Designing a minibinder against a Dothideomycetes DUF2293 domain-containing protein

The surface this minibinder covers is a mostly helical patch on a DUF2293 domain-containing protein from Dothideomycetes, where aromatic and aliphatic side chains lie among glutamates and arginines. All structures and binding effects here are computed predictions, not measurements.

Target sequence: MQDYGIRTARRVRSEMLTVPKTDGQDPETERTQKREWNRSPLRQYFPRIPDAALERLLDICIDKGVTYNLSQSKIWNMRRLTSIVVAHVRHNYSDYDQLLRDKVDRFDARFRSAEQVWTTLRQWCPWDDSNEVLERCVRATLVRPEDRGADFDPMDIDEDSDDEGDPMDLS

Starting binder, 74 residues: SIELRDLIFLAYVNLGMSEADYRELRRSGRSPDSAIAFIRRWLRENGREEVLRAVNAVGNDAAAVMEVFRRHRQ

Modelled complex:
């Protein structure tokens, strides 16, 4: 299915026509503008995302230097943002961090928490035929390095966030 | 099918399928009934006889089958 969030992606694109790169603006103003750049695409991809989660994801994205990139395809942007949402859900809406504290192997912990992660993501984005990106990004985090095939793409995972047991909301 | 995608994904993560088996399940499981048939065969081929008996006991009810996966989570 190539039409993940087509209705949603069209609205995202129209709201994100340009983000000026401005040298010389004070850092706080620039940060706020870039932070808000992702609001529309995140809400379009995850139409039922709780407001609290959205606000924290906006902060997480800007702290990582991630903004919707008009030089990249719709699918590229969806994958990049979704990978960050997956990591956030894993840390904040699953038992993953507790499993890591209990010394469970990282990939076993990802498998054991995957149902909680998937269920939360499906609640935030209930579109069946639009879930190809969700499945891709969640599954990519579950594949051990030795099992990765030729079609594995590191962009599908937010490696820095998935490696820690600490809550992402503190970063 | 929301139910079908959930069934296939939960089989993958709760039963611990390999990537190759998961991809084949996705390709050939075009309905809940065909996905469950694949899963039964997979369980037999992988020596998971207790799980297979539990799946057989609930039949082709996708929700009940997914609950069996949860009870036997790897």
């Amino acid at each position: 299915m190539q039409d993940y969030g087509i209705r949603t992606a069209r609205r995202v694109r129209s709201e994100m026509l340009t983000v000026p790169k401005t040298d010389g603006q004070d850092p706080e103003t620039e940060r706020t503008q870039k932070r808000e750049w992702n609001r529309s695409p995140l809400r379009q991809y995850f139409p039922r995302i709780p407001d609290a989660a959205l606000e924290r994801l906006l902060d997480i994205c800007i702290d990582k230097g991630v903004t919707y990139n008009l030089s990249q395809s719709k699918i590229w942007n969806m994958r990049r943002l979704t990978s960050i949402v997956v990591a956030h859900v894993r840390h904040n809406y699953s038992d993953y961090d507790q499993l890591l504290r209990d010394k469970v192997d990282r990939f076993d912990a990802r498998f054991r928490s995957a149902e909680q992660v998937w269920t939360t993501l499906r609640q935030w984005c209930p579109w069946d035929d639009s879930n190809e990106v969700l499945e891709r990004c969640v599954r990519a985090t579950l594949v051990r390095p030795e099992d990765r095939g030729a079609d594995f793409d590191p962009m599908d995972i937010d490696e820095d966030s998935d490696d820690e047991g600490d809550p992402m909301d503190l970063s | 099918s929301i139910e079908l995608r959930d069934l296939i994904f939960l089989a993958y993560v709760n039963l611990g399928m390999s990537e190759a088996d998961y991809r084949e399940l996705r390709r050939s499981g075009r309905s809940p009934d065909s996905a469950i048939a694949f899963i039964r065969r997979w369980l037999r081929e992988n020596g998971r006889e207790e799980v297979l008996r539990a799946v057989n006991a609930v039949g082709n009810d996708a929700a009940a089958v997914m609950e069996v996966f949860r009870r036997h989570r790897q």

On the binder's first helix, Asp6 meets target Trp118 and Arg122, Phe9 lies against Trp118 and Val138, and Tyr12 touches Phe111 and Arg139. The second helix faces target Glu135 and Arg139. Binder Leu10, Asn14, Arg70 and Arg73 gather around target Glu115. Each mutant is built from, and compared with, the best sequence so far, which I call the working design.

1. After Glu19→Gly and Arg70→Met, the binder is predicted to bind much more loosely. Binder Glu19 forms a salt bridge with target Arg139, and Arg70 forms one with target Glu115. Neither replacement carries a charge, and glycine may also destabilize the second helix. The mutant cannot be placed reliably on the target, and neither swap can be blamed alone.

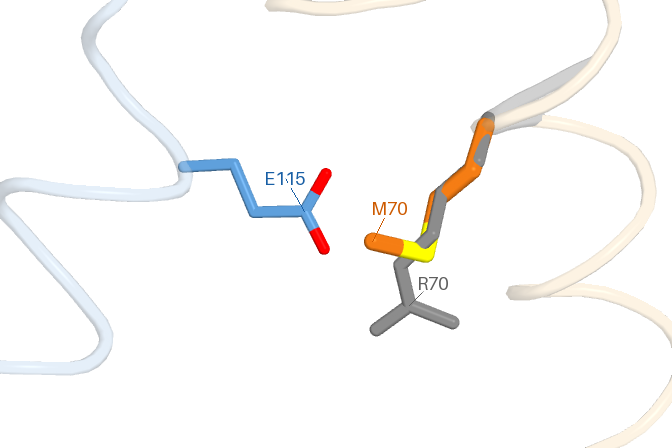
Arg70→Met near target Glu115, overlaid on the earlier pose, with the old side chain gray, the new one orange and target residues blue. Each close-up shows one of several predicted models, with close polar atoms joined by dashes; a bond that most other predictions lack is treated as absent in the text.

2. The Asp6→Arg mutant has far lower predicted affinity than the working design. Binder Asp6 hydrogen-bonds to target Trp118 and pairs with target Arg122. The new contacts are uncertain, but arginine would put a positive charge beside another, plausibly turning attraction into repulsion.

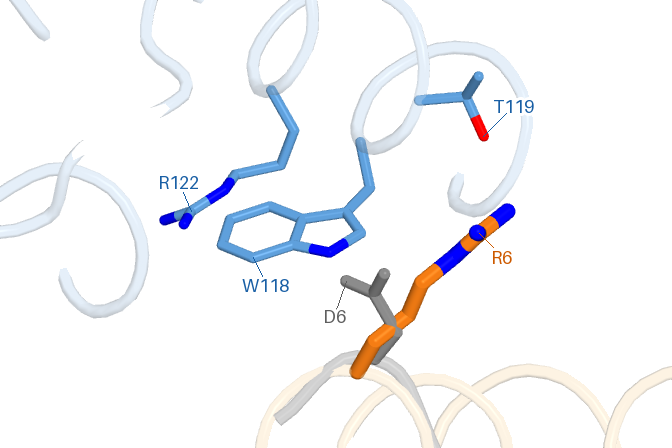
Asp6→Arg with target Trp118, Thr119 and Arg122.

3. Bottom line on Asp6→Val: poorer predicted binding. No dependable arrangement emerges, but valine can supply neither the hydrogen bond to target Trp118 nor the charge for Arg122. The loss is milder than with arginine, which suggests that removing the carboxylate costs something and reversing its charge costs more.

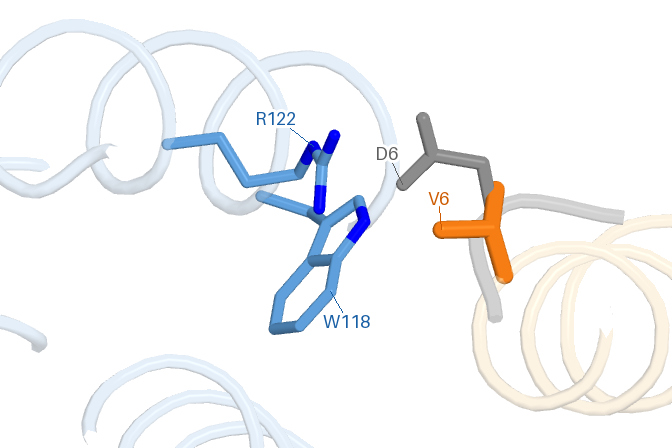
Asp6→Val beside target Trp118 and Arg122.

4. With Arg70→Asn and Arg73→Tyr in place, modeled binding falls. Both binder arginines, one on the fifth helix and one in the tail after it, form salt bridges with target Glu115. Their neutral replacements presumably give up that attraction, although where they settle is unclear.

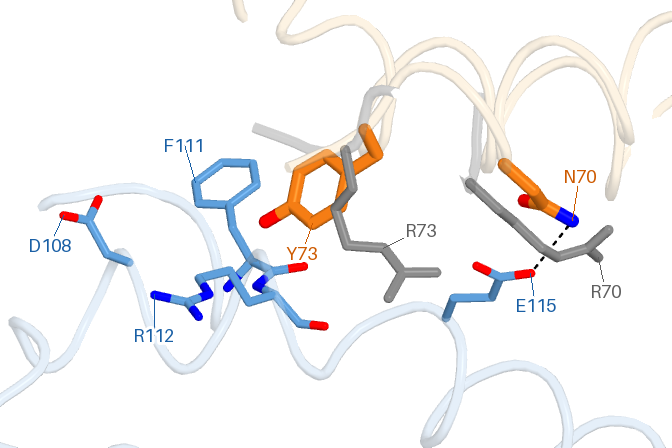
Arg70→Asn and Arg73→Tyr with target Asp108, Phe111, Arg112 and Glu115.

5. After Ile2→Glu and Glu19→Leu, the binder is expected to bind much more tightly. Position 2 trades contact with target Arg122 for a place against Asp128, an unpromising meeting of like charges. Position 19 loses its salt bridge, but leucine rests against target Arg139 and Val143. Binder Tyr22 also settles against target Glu135, while Tyr12 leaves Arg139. Nonpolar contact from Leu19 is the more plausible source of the gain, though the swaps are not separated. Both enter the working design.

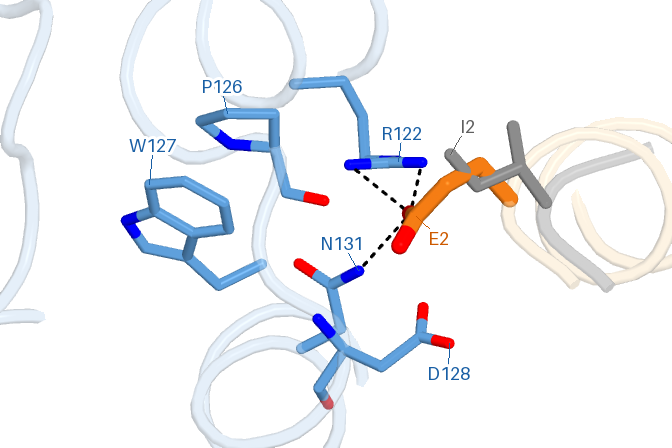
Ile2→Glu with target Arg122, Pro126, Trp127, Asp128 and Asn131.

6. The mutant carrying Glu2→Asp and Asp6→Trp has much lower computed affinity. Position 2, beside target Asp128, stays acidic, whereas position 6 exchanges its links to target Trp118 and Arg122 for a bulky ring. There is no trustworthy model of the complex, but the earlier single swaps make losing Asp6 the main suspect.

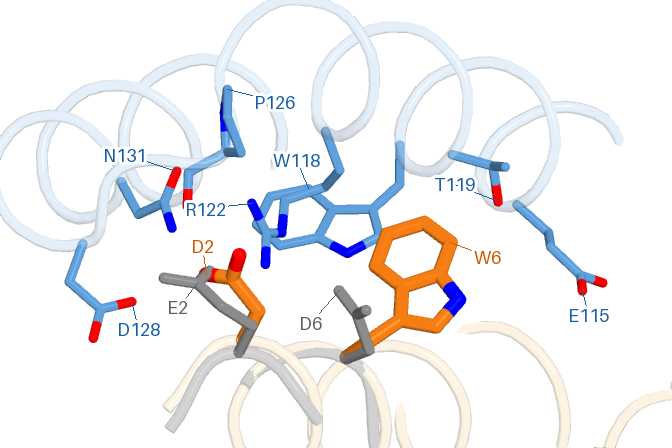
Glu2→Asp and Asp6→Trp overlaid on the earlier pose, near target Trp118, Arg122 and Asp128.

7. Bottom line on Val13→Tyr with Arg70→His: much poorer predicted binding. Binder Val13 fits against target Phe111 and Ala114, where tyrosine may be too large. Histidine, being mostly neutral, is unlikely to replace Arg70's salt bridge to target Glu115. Either could matter, and the mutant's geometry is unresolved.

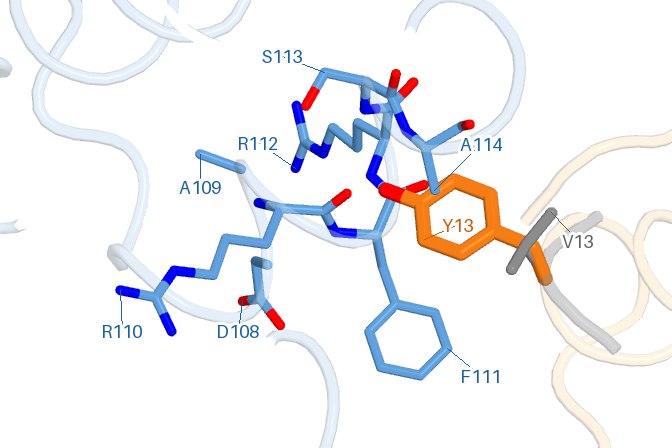
Val13→Tyr overlaid on the earlier pose, with the target stretch from Asp108 to Ala114.

8. With Val51→Ala in place, predicted binding rises. This position on the binder's fourth helix has no lasting contact with the target as either residue, so the contacts do not explain the gain. An effect on the binder's own fold is possible. Ala51 is carried forward.

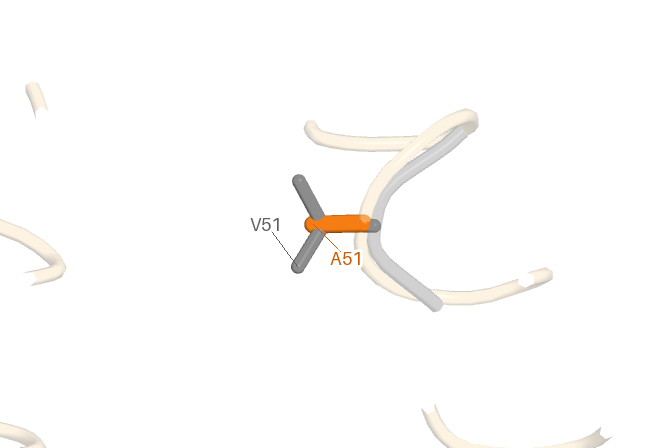
Val51→Ala, with no target residue close enough to draw.

9. After Asn14→Lys and Leu19→Glu, the binder is predicted to bind far more loosely. Lys14 replaces a hydrogen bond to target Glu115 with a salt bridge, and Glu19 bridges to target Arg139 in place of leucine's fit against Arg139 and Val143. Meanwhile binder Arg73 loses its bridge to Glu115, Tyr12 shifts from target Phe111 to Arg139, and binder Arg26 no longer lies snugly on target Glu135. The new salt bridges apparently fail to repay what is lost around them.

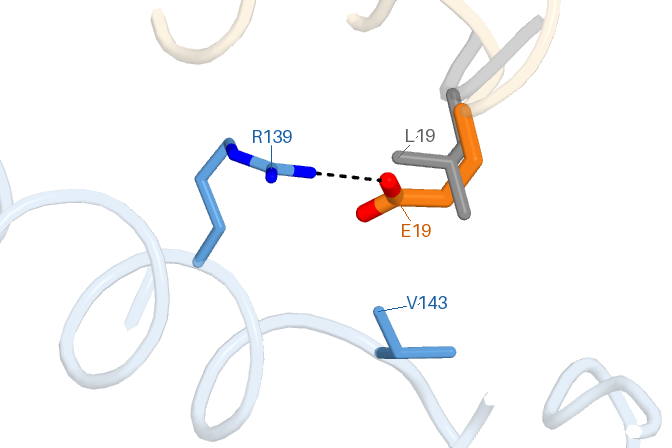
Leu19→Glu beside target Arg139 and Val143.

10. The Tyr12→Arg mutant has far lower predicted affinity than the working design. Binder Tyr12 leans on target Phe111. Arginine would remove that aromatic contact and bring a positive charge near target Arg139, though this is inference because the mutant has no reliable placement.

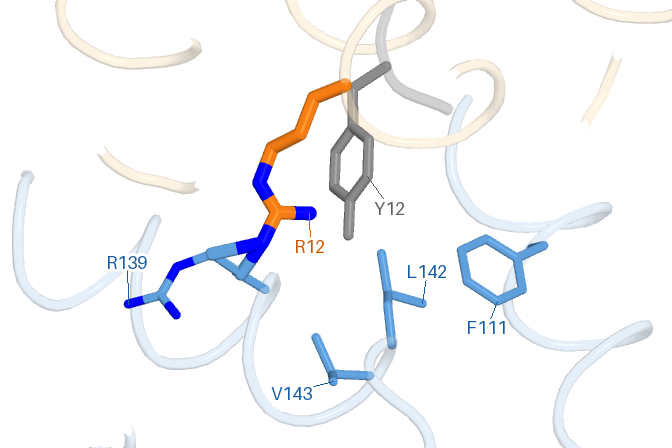
Tyr12→Arg with target Phe111, Arg139, Leu142 and Val143.

11. Bottom line on Val13→Ala with Arg23→Lys: predicted binding is about unchanged. Alanine only grazes target Phe111, Ala114 and Glu115, where valine sits firmly on the first two, but binder Phe9 gains contact with target Leu142. Lys23, like arginine, pairs with target Asp151 while lying near Arg139. The swaps may be harmless or may offset each other, and neither is kept.

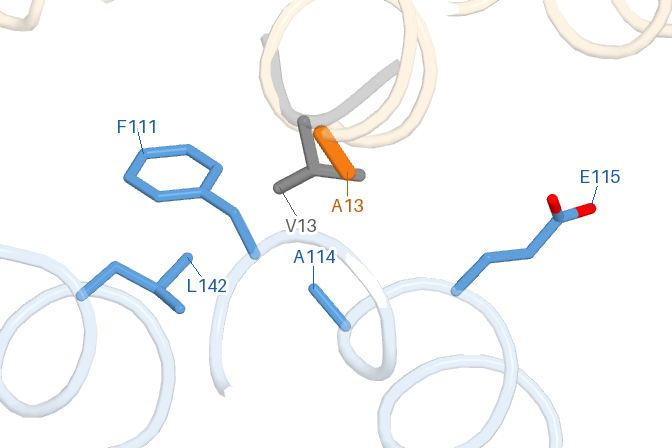
Val13→Ala with target Phe111, Ala114, Glu115 and Leu142.

12. With Arg5→Trp and Arg73→Tyr in place, modeled binding falls sharply. Binder Arg5 lies along target Trp118 and Asp128, whereas tryptophan reaches Asn131, Glu132 and Glu135. Tyr73 touches target Arg112 instead of bridging to Glu115. Both rings find contacts, but these seem a poor exchange for positive charges near acidic target residues.

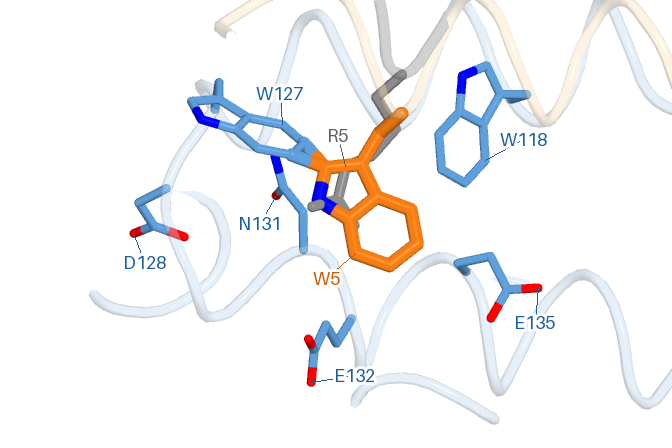
Arg5→Trp with target Trp118, Asp128, Asn131, Glu132 and Glu135.

13. After Glu3→Leu and Pro32→Val, the binder is predicted to bind more tightly. The positions lie on its first and third helices, and neither engages the target consistently before or after. Replacing a helical proline might help the fold, but the contacts offer no explanation and neither swap is tested alone. Both join the working design.

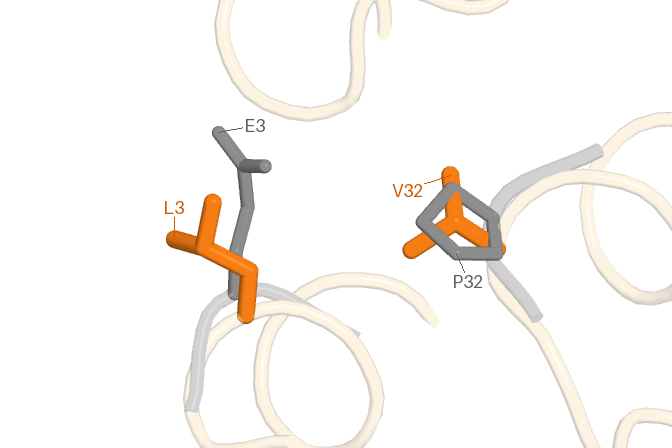
Glu3→Leu and Pro32→Val, with no target residue within drawing range.

14. The mutant with Ala20→Ser and Ser28→Ala has similar computed affinity to the working design. One swap adds a hydroxyl to the binder's second helix and the other removes one, with no persistent target contact either way. Neither is retained.

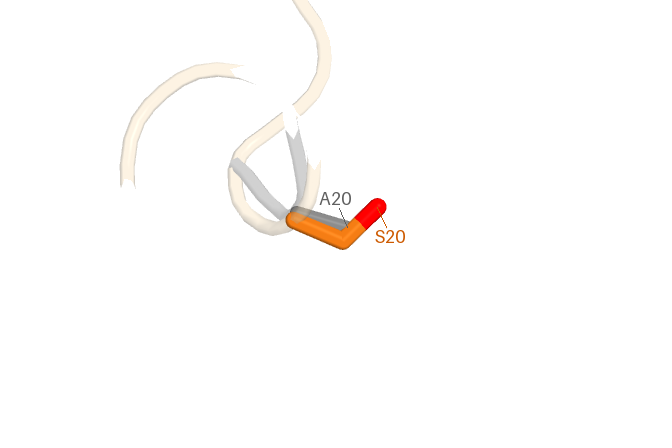
Ala20→Ser, with no target residue near enough to show.

15. Bottom line on Glu50→Asp: binding is predicted to be essentially unaffected. The swap shortens a side chain on the binder's fourth helix while keeping its charge, and neither version holds a contact with the target. Glu50 stays.

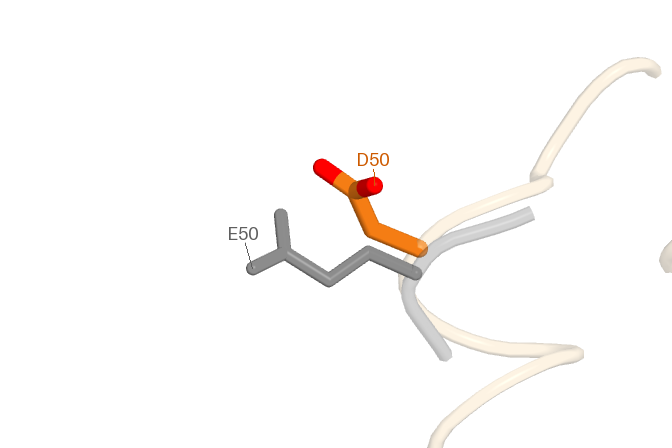
Glu50→Asp, with the target too distant to be drawn.

16. With Phe9→Arg and Arg70→Phe in place, predicted binding falls steeply. Binder Phe9 covers target Trp118 and Val138, a nonpolar spot that should suit arginine poorly. Phenylalanine at position 70, in turn, cannot form a salt bridge with target Glu115. The modeled complex is too uncertain to show the new contacts, and both swaps may contribute.

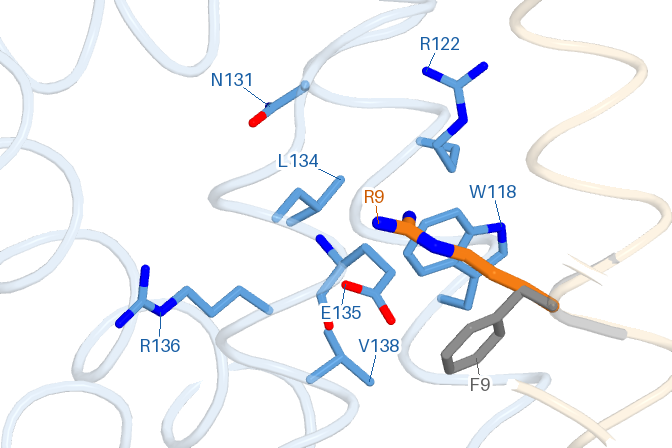
Phe9→Arg overlaid on the earlier pose, near target Trp118, Leu134, Glu135 and Val138.

17. After Asn56→Arg, the binder is expected to bind about as before. Neither side chain makes steady contact with the target from this fourth-helix position, so the added charge appears to have no partner there. The working design keeps Asn56.

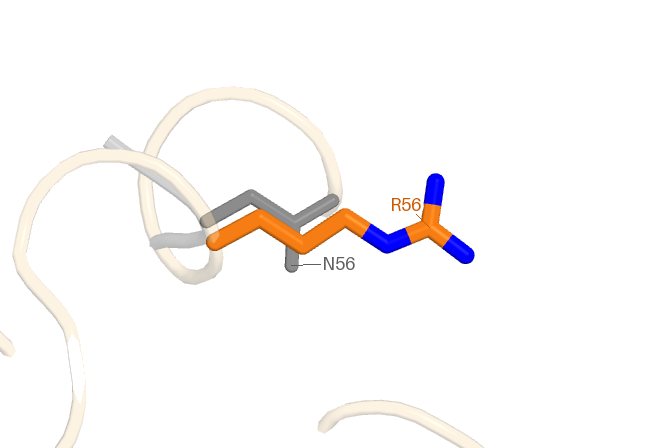
Asn56→Arg, with no target residue close enough to appear.

18. The mutant with Glu2→Ile and Leu19→Glu, which restores both starting residues, has far lower predicted affinity. Position 2 only brushes the target around Arg122 and Pro126 either way. Glu19 regains its salt bridge to target Arg139 but gives up leucine's close fit on Arg139 and Val143, and binder Tyr12 again touches Arg139. Together with mutants 5 and 9, this points toward Leu19, although that position never changes alone.

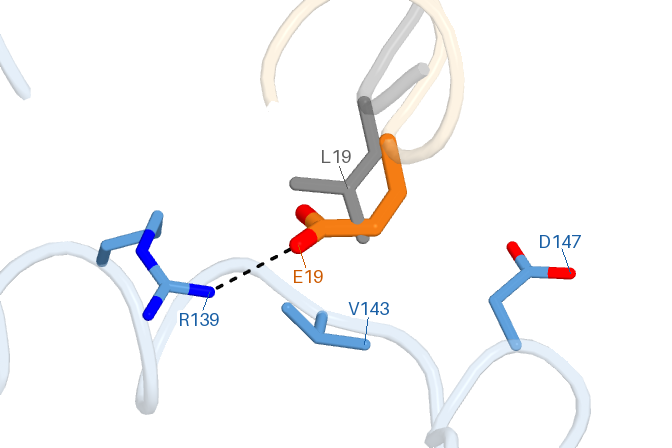
Leu19→Glu with target Arg139, Val143 and Asp147.

The best design overall is mutant 13, which carries Ile2→Glu, Glu3→Leu, Glu19→Leu, Pro32→Val and Val51→Ala. It is predicted to bind far better than the start, and its interface is modeled with confidence.

Final sequence: SELLRDLIFLAYVNLGMSLADYRELRRSGRSVDSAIAFIRRWLRENGREEALRAVNAVGNDAAAVMEVFRRHRQ

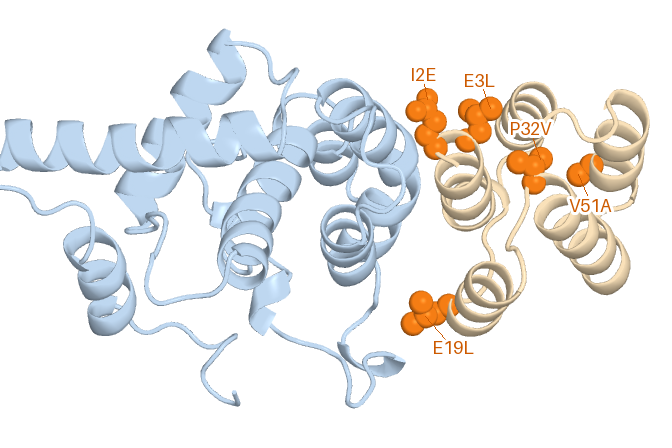
The final complex, with the target pale blue, the binder pale orange and side chains that differ from the start as orange spheres.

So what does this target want? On the binder's first helix, the predictions favor aspartate at position 6 for target Trp118 and Arg122, and an aromatic ring at position 12 for target Phe111. Single swaps support both. Paired swaps suggest keeping Phe9 over target Trp118 and Val138, and a small nonpolar residue at position 13 beside target Ala114.

On the second helix, the predictions favor leucine at position 19 against target Arg139 and Val143, and appear to accept arginine or lysine at position 23 for target Asp151. Binder Tyr22 and Arg26 hold target Glu135 in the model, though neither is varied. Around target Glu115, the favored design keeps nonpolar Leu10, a hydrogen bond from Asn14, and positive charges at positions 70 and 73. Binder Ala51 and the Leu3 and Val32 pair are also predicted to help, for reasons the contacts do not reveal.

The predictions argue against losing the acid at position 6, putting arginine in place of the interface aromatics, enlarging position 13 or neutralizing the binder's arginines around target Glu115. They also caution against assuming that a salt bridge beats a well-fitted nonpolar side chain, even next to a charged target residue.